Engineer: The target is a winged helix-turn-helix transcriptional regulator from an unclassified Mesorhizobium: MVSKTSKGRCVEACEFLEAVGNPTRLLVLAHLLDGEQSVNELLEKVGSNHTQAALSQNLAKLRRAGLVSTRRESQWIYYSCDSPAVRQLLAFLEDTFGDLRPKASHRAAHVSR

The starting design is a 67-residue minibinder: SREELESLRALARFLVEAADRAIEKWKRAVEREGTPENRERLERAKRLRTLFRLVYSHAEEALEALN

This is the structural model for those sequences.
Amino acid sequence: MVSKTSKGRCVEACEFLEAVGNPTRLLVLAHLLDGEQSVNELLEKVGSNHTQAALSQNLAKLRRAGLVSTRRESQWIYYSCDSPAVRQLLAFLEDTFGDLRPKASHRAAHVSR
Amino acid sequence: SREELESLRALARFLVEAADRAIEKWKRAVEREGTPENRERLERAKRLRTLFRLVYSHAEEALEALN
Repeated sequence: MVSKTSKGRCVEACEFLEAVGNPTRLLVLAHLLDGEQSVNELLEKVGSNHTQAALSQNLAKLRRAGLVSTRRESQWIYYSCDSPAVRQLLAFLEDTFGDLRPKASHRAAHVSR
Repeated sequence: SREELESLRALARFLVEAADRAIEKWKRAVEREGTPENRERLERAKRLRTLFRLVYSHAEEALEALN
């Protein structure tokens, strides 16, 4: 089994950044780190400038990159993100640029001062 | 595509530079007050800088291969 391990890691890192390097997808991931969300819940949070079809295309890109998972419950599909890489990236971005989300209820208020 | 690679290279370069600034910021914070939180922020910035540099290097090599 011959592997181009260094190039394989580089390809994976590039695919990761391409998937997250979009404002809508970053915002979606930020909300999903707080808990799973249905498409309708995400649509409300990312803003009325997007159709459900456009949001679904962005979710599909995240799913193809392995960054989100789905769970079906009856007629509903819920998205979740349990990617350590996403968690680390968003923490870095928050440390560096500030909170990326419009007002999220329950930010860790007792952590911030 | 070449345009996609150029965009990825630019993003990676921006993020490497942001990580360099974050590393300096959190090094100073750890020197002043070495809380577990500040140490984690520093280490996180270092780990992400490594990832961003890998992406930058790959995009550079891929663009050179297209010339």

Where do they meet?

Analyst: On two mostly helical stretches of the target, one including C10, A13, C14 and L17, the other Q88, L89, F92, D95 and F97. The binder's second helix spans both, and its first helix adds contacts through L8, F14, L15 and A19. All structures and binding outcomes here are computed predictions, not measurements. Each variant is compared with the parent, the best design up to that point.

Engineer: Binder H58 rests against target C10 and C14. What does H58E do?

Analyst: Computed binding goes down, so the parent stays. Glutamate touches the same two cysteines, and the contacts alone don't explain the drop.

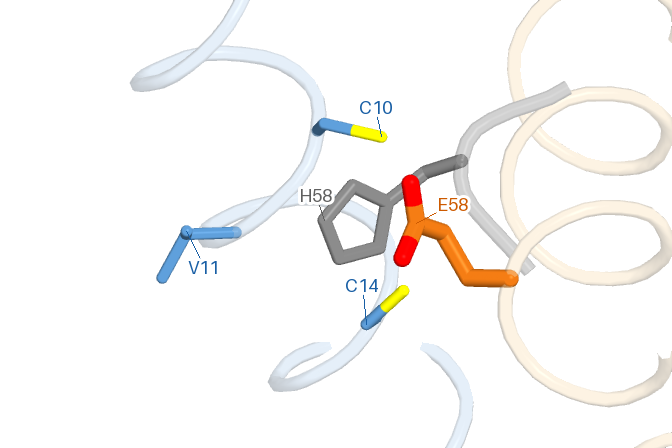
H58E is shown with the old side chain gray, the new one orange, and target C10, V11 and C14 blue. Only one of the repeated predictions is pictured each time, with dashes for its possible hydrogen bonds; the text follows the consensus of the predictions, so the two can differ.

Engineer: What about A18D/L48N/L51W? Binder A18 grazes target F92 and F97, L48 meets target L89 and F92, and L51 meets target A13 and L17.

Analyst: That variant ranks far worse, and no reliable bound arrangement emerges. Polar groups beside a hydrophobic patch could be responsible, as could tryptophan's bulk, but their effects can't be separated.

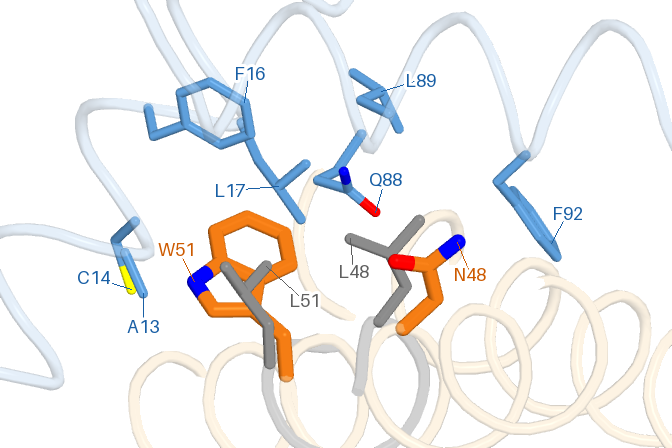
L51W and L48N are overlaid on the parent's pose near target A13, L17, L89 and F92.

Engineer: Binder V55, on the second helix, touches target A13, C14 and L17. How does V55A fare?

Analyst: Predicted binding is improved, making this the parent. Alanine keeps target A13 and L17, while binder H58 gains target V11 and binder R44 loses its hydrogen bond to target Q88. A smaller side chain may let the helices settle together more comfortably.

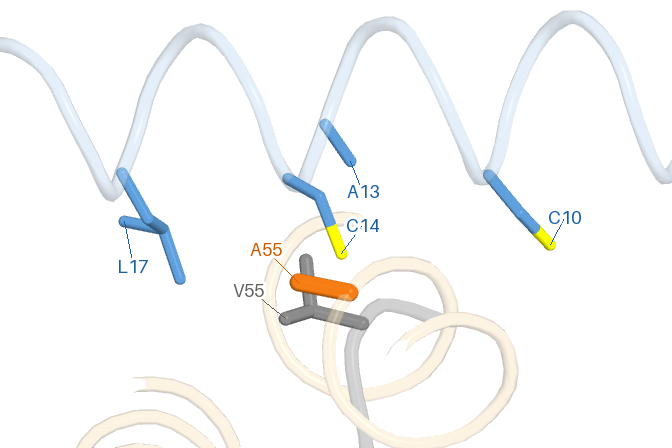
V55A is shown among target C10, A13, C14 and L17.

Engineer: And L51R/L54F/E61R? Binder L51 lies against target A13, F16 and L17, L54 against target R9 and C10, and E61 just reaches target K7.

Analyst: Computed binding falls sharply. The arginine at 51 loses target L17, phenylalanine keeps the old partners, and position 61 has no lasting contact. Charge in a hydrophobic spot is a plausible cause, though no substitution is isolated.

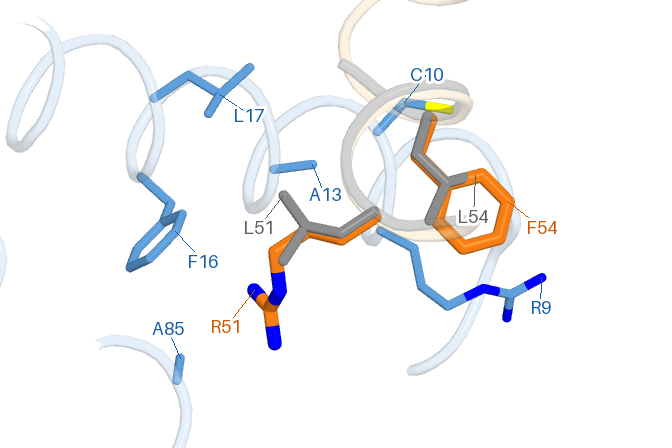
L54F and L51R appear with target R9, C10, A13, F16 and L17.

Engineer: On the first helix, binder F14 leans on target F97. What happens with F14Y?

Analyst: It ranks about the same and isn't kept. Tyrosine holds that contact, and binder R44 regains its hydrogen bond to target Q88. The shared aromatic ring probably serves equally well with or without a hydroxyl.

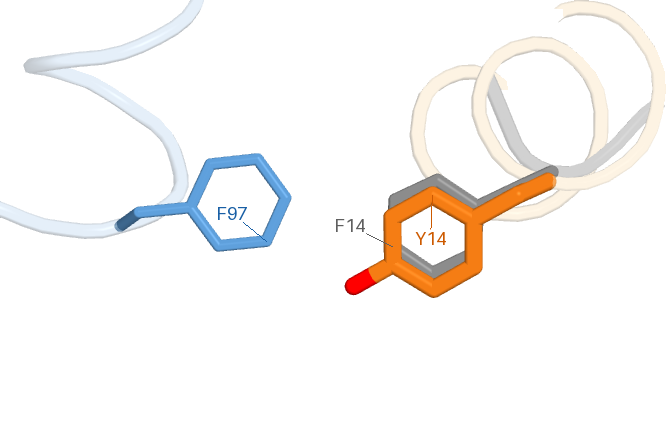
F14Y is shown beside target F97.

Engineer: Binder R41 touches target D95 and forms a salt bridge with it. What does R41K change?

Analyst: Predicted binding is essentially unchanged, and arginine stays. Lysine still touches the aspartate without the salt bridge, suggesting that this particular bridge is dispensable, at least while a long, positive side chain remains.

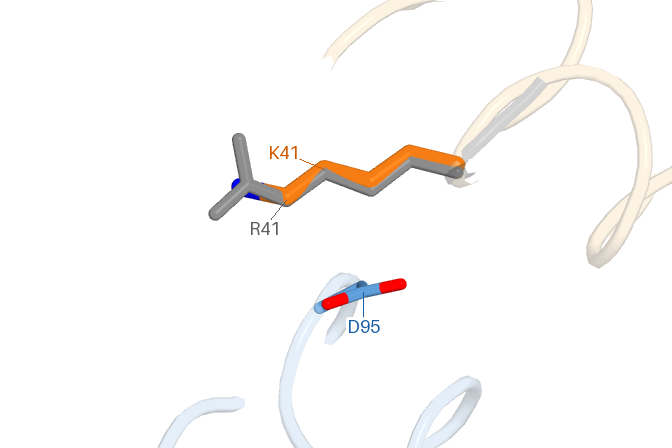
R41K appears next to target D95.

Engineer: What about L54E, where the binder's leucine contacts target R9 and C10?

Analyst: It is predicted to be harmless but no help, so the parent stands. Glutamate forms a salt bridge with target R9 and still touches target C10. The charge pairing may roughly repay the lost hydrophobic contact.

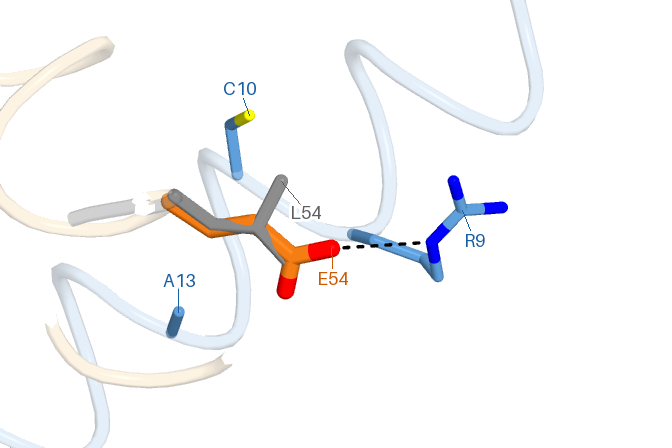
L54E is shown with target R9, C10 and A13.

Engineer: How does L54M/H58E/E61M do? Binder L54 touches target R9 and C10, H58 touches target C10, V11 and C14, and E61 skims target K7.

Analyst: Computed binding goes up, and all three substitutions enter the parent. Binder M54 adds target A13, positions 58 and 61 keep their contacts, and binder R44 again hydrogen-bonds to target Q88. Methionine's reach may contribute, but the credit belongs to the set. It includes H58E, which ranks worse alone in the starting design, so that cost is either outweighed or dependent on context.

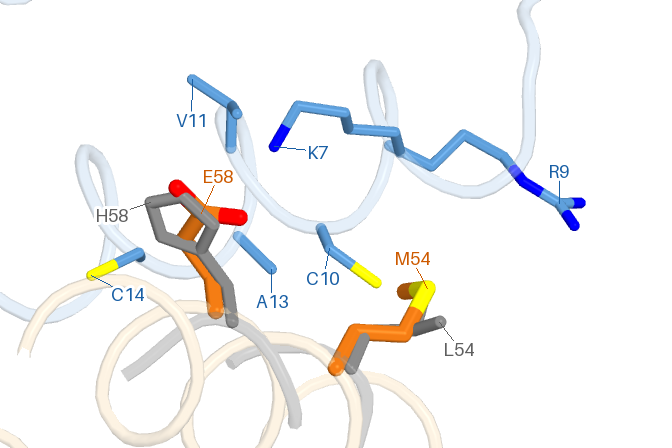
H58E and L54M appear with target R9, C10, V11, A13 and C14.

Engineer: Binder K25, on the first helix, only brushes target D95. What comes of K25R?

Analyst: The ranking hardly moves, and lysine is retained. Arginine brushes target D95 and T96, probably too lightly to matter.

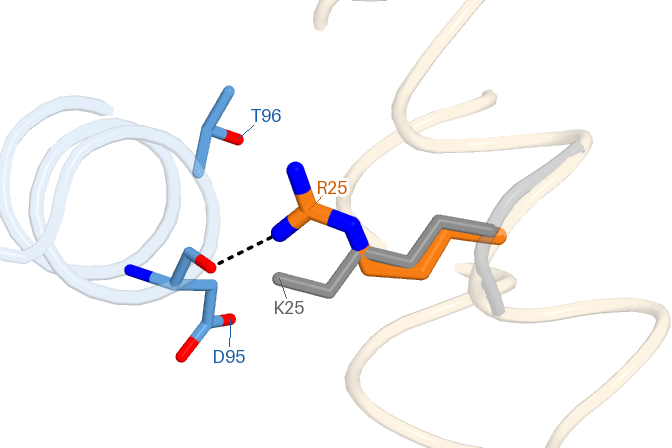
K25R is shown near target D95 and T96.

Engineer: Binder M54 now lies across target R9, C10 and A13. What about M54Q?

Analyst: It is expected to hurt. Glutamine keeps only target A13, and new hydrogen bonds from binder E58 to the backbone of target V11 and A13 don't compensate. Although similar in length, the polar amide seems to fit this surface less well than methionine's thioether.

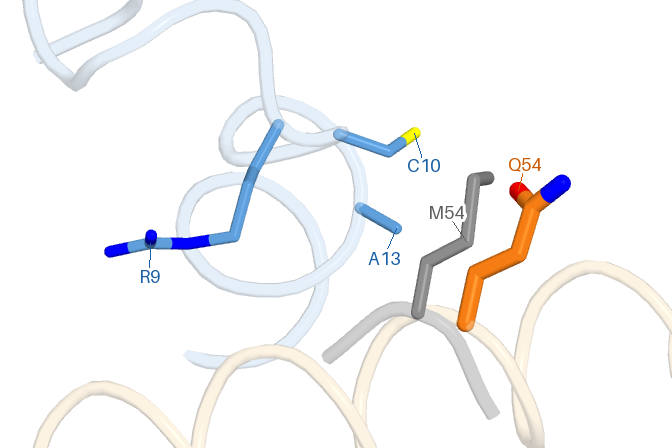
M54Q appears beside target R9, C10 and A13.

Engineer: Binder L15 sits against target L17. How does L15I compare?

Analyst: It ranks far worse, and the binder can no longer be placed with confidence. Isoleucine has the same volume but branches nearer the backbone, which may disturb the first helix or its close fit to the target.

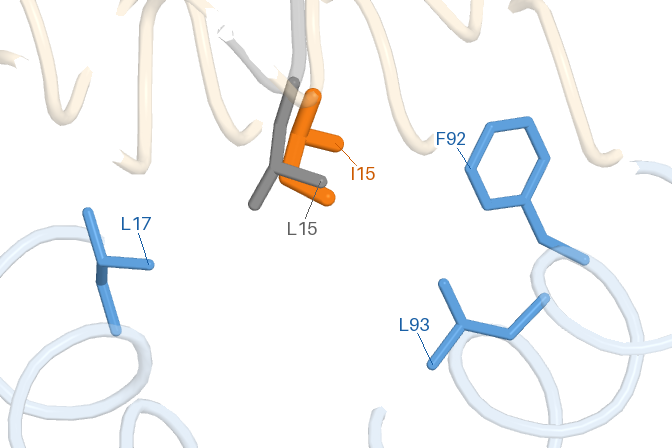
L15I is shown with target L17, F92 and L93.

Engineer: And F14W/E40L/A59L? Binder F14 contacts target F97, while E40 and A59 only graze target Q88 and C14, respectively.

Analyst: Predicted binding is greatly reduced. Tryptophan keeps target F97, binder L59 presses on target C14, and binder L40 has no stable partner. Binder L15 loses target L17, and target Q88 loses both its hydrogen bond from binder R44 and its contact with binder L48. Added bulk may shift the binder, though no single substitution can be blamed.

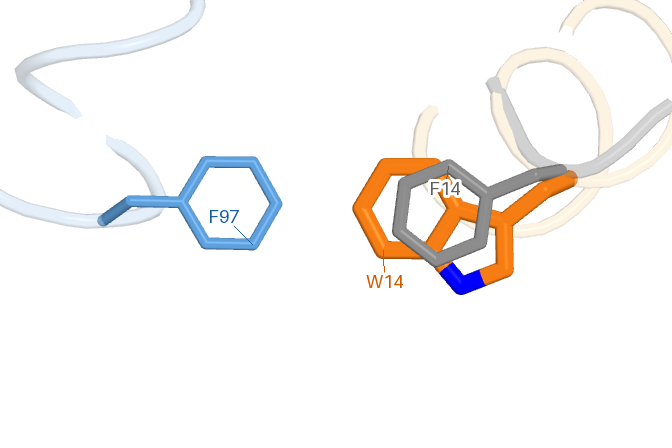
F14W appears alongside target F97.

Engineer: Binder L11 also touches target L17. What does L11N do?

Analyst: Computed binding goes down. Asparagine makes no consistent contact, and binder A55 loses a contact it has in the parent with target C14. A short polar side chain is probably a poor cover for the target's leucine.

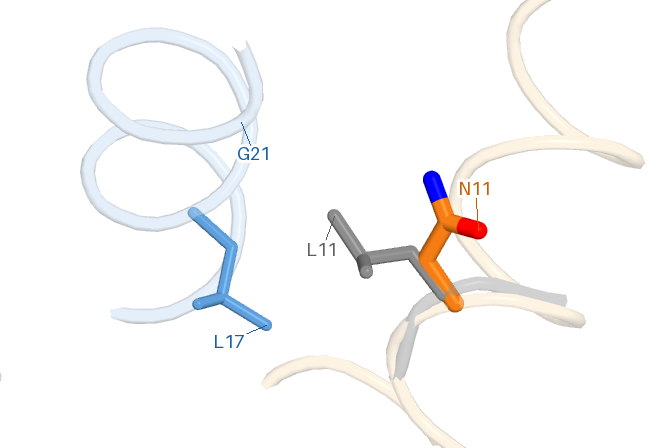
L11N is shown near target L17 and G21.

Engineer: What about R41H, replacing the binder arginine that forms a salt bridge with target D95?

Analyst: That is predicted to be very harmful. Histidine touches the aspartate and hydrogen-bonds to it, while binder R44 loses its hydrogen bond to target Q88. Lysine gives up the salt bridge without penalty in an earlier parent, so histidine's shorter, stiffer, mostly neutral side chain is a likelier cause than the missing bridge alone.

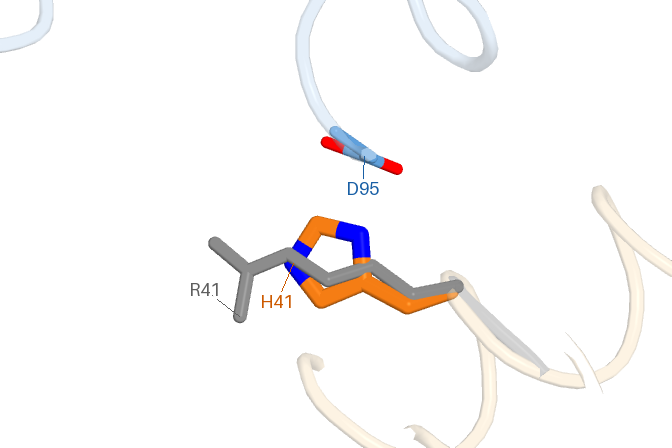
R41H appears by target D95, with the parent overlaid on the variant's pose.

Engineer: How does M54E fare, given methionine's contacts with target R9, C10 and A13?

Analyst: It ranks worse. Glutamate pairs with target R9 and touches target C10 but misses target A13. Glutamate roughly matches leucine earlier and trails methionine here, which supports a benefit from methionine's flexible, nonpolar reach.

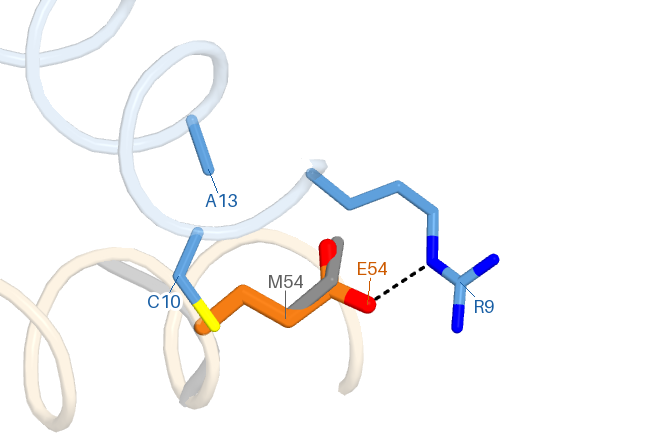
M54E is shown among target R9, C10 and A13.

Engineer: Consider A22R/R44H/L51Q. Binder A22 skims target F92 and T96, and L51 touches target F16. Binder R44 lies along target Q88, A91 and F92, with a hydrogen bond to that glutamine and a salt bridge to target D95.

Analyst: Computed binding drops steeply, with no trustworthy pose to inspect. Crowding at 22, lost arginine interactions at 44 and added polarity at 51 could each contribute.

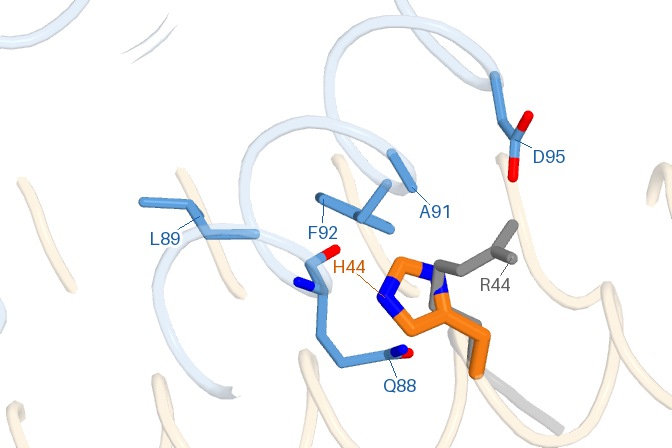
R44H is overlaid on the parent's pose near target Q88, A91, F92 and D95.

Engineer: What does R44L do alone, at that same junction of target Q88, A91, F92 and D95?

Analyst: It is expected to hurt badly, and the binder's placement is uncertain. Leucine can supply neither the salt bridge nor the hydrogen bond. Since that hydrogen bond comes and goes in tolerated variants, arginine's charge and long reach probably matter more.

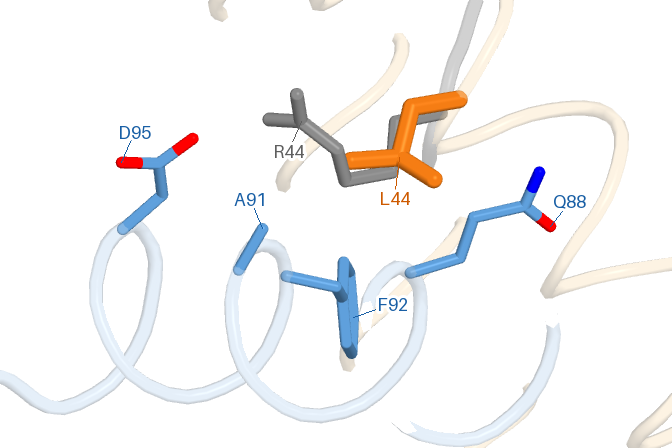
R44L is shown with target Q88, A91, F92 and D95.

Engineer: Binder L48 nestles against target Q88, L89 and F92. What about L48M?

Analyst: Predicted binding is improved, and the variant becomes the parent. Methionine keeps the same partners, while binder L51 gains target A13. An unbranched hydrophobic chain may adapt better to this patch and let its neighbor settle in.

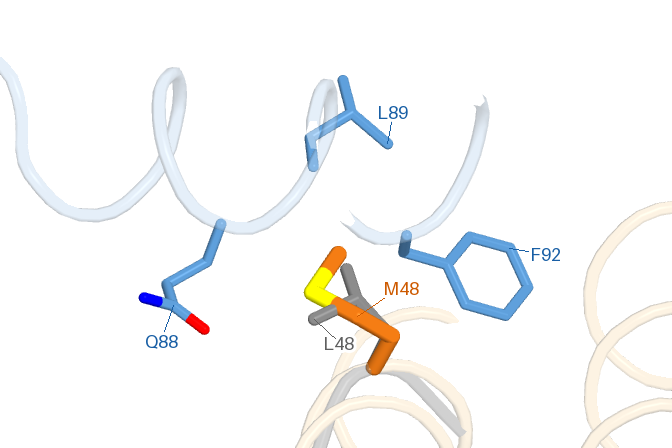
L48M appears with target Q88, L89 and F92.

Engineer: Which design comes out best overall?

Analyst: The one carrying L48M/L54M/V55A/H58E/E61M, which ranks far better than the start and has a confidently predicted interface: SREELESLRALARFLVEAADRAIEKWKRAVEREGTPENRERLERAKRMRTLFRMAYSEAEMALEALN

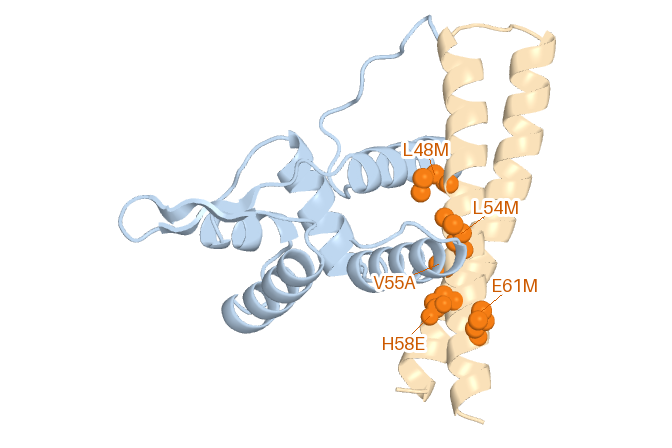
The final complex shows the target in pale blue, the binder in pale orange, and side chains changed from the start as orange spheres.

Engineer: So what does this target want from a binder?

Analyst: The predictions favor a closely fitted hydrophobic face. Binder L8, L11, L15, F52 and A55 gather around target L17, while binder M48 and F52 cover target L89 and F92. Single substitutions favor leucine at binder positions 11 and 15, small alanine at 55, and flexible methionine at 48 and 54. Position 14 accepts phenylalanine or tyrosine against target F97.

Near target D95, they favor long, positive binder side chains: arginine at 44, and arginine or lysine at 41. Leucine at 51 looks worth keeping, though its replacements all come with other changes, and neither E58 nor M61 in the binder has a demonstrated benefit of its own.

The predictions argue against isoleucine at 15, asparagine at 11, histidine at 41 and leucine at 44, and more tentatively against adding several bulky or polar residues to the hydrophobic face. A new salt bridge or hydrogen bond does not by itself promise better computed binding, especially when it costs nonpolar contact.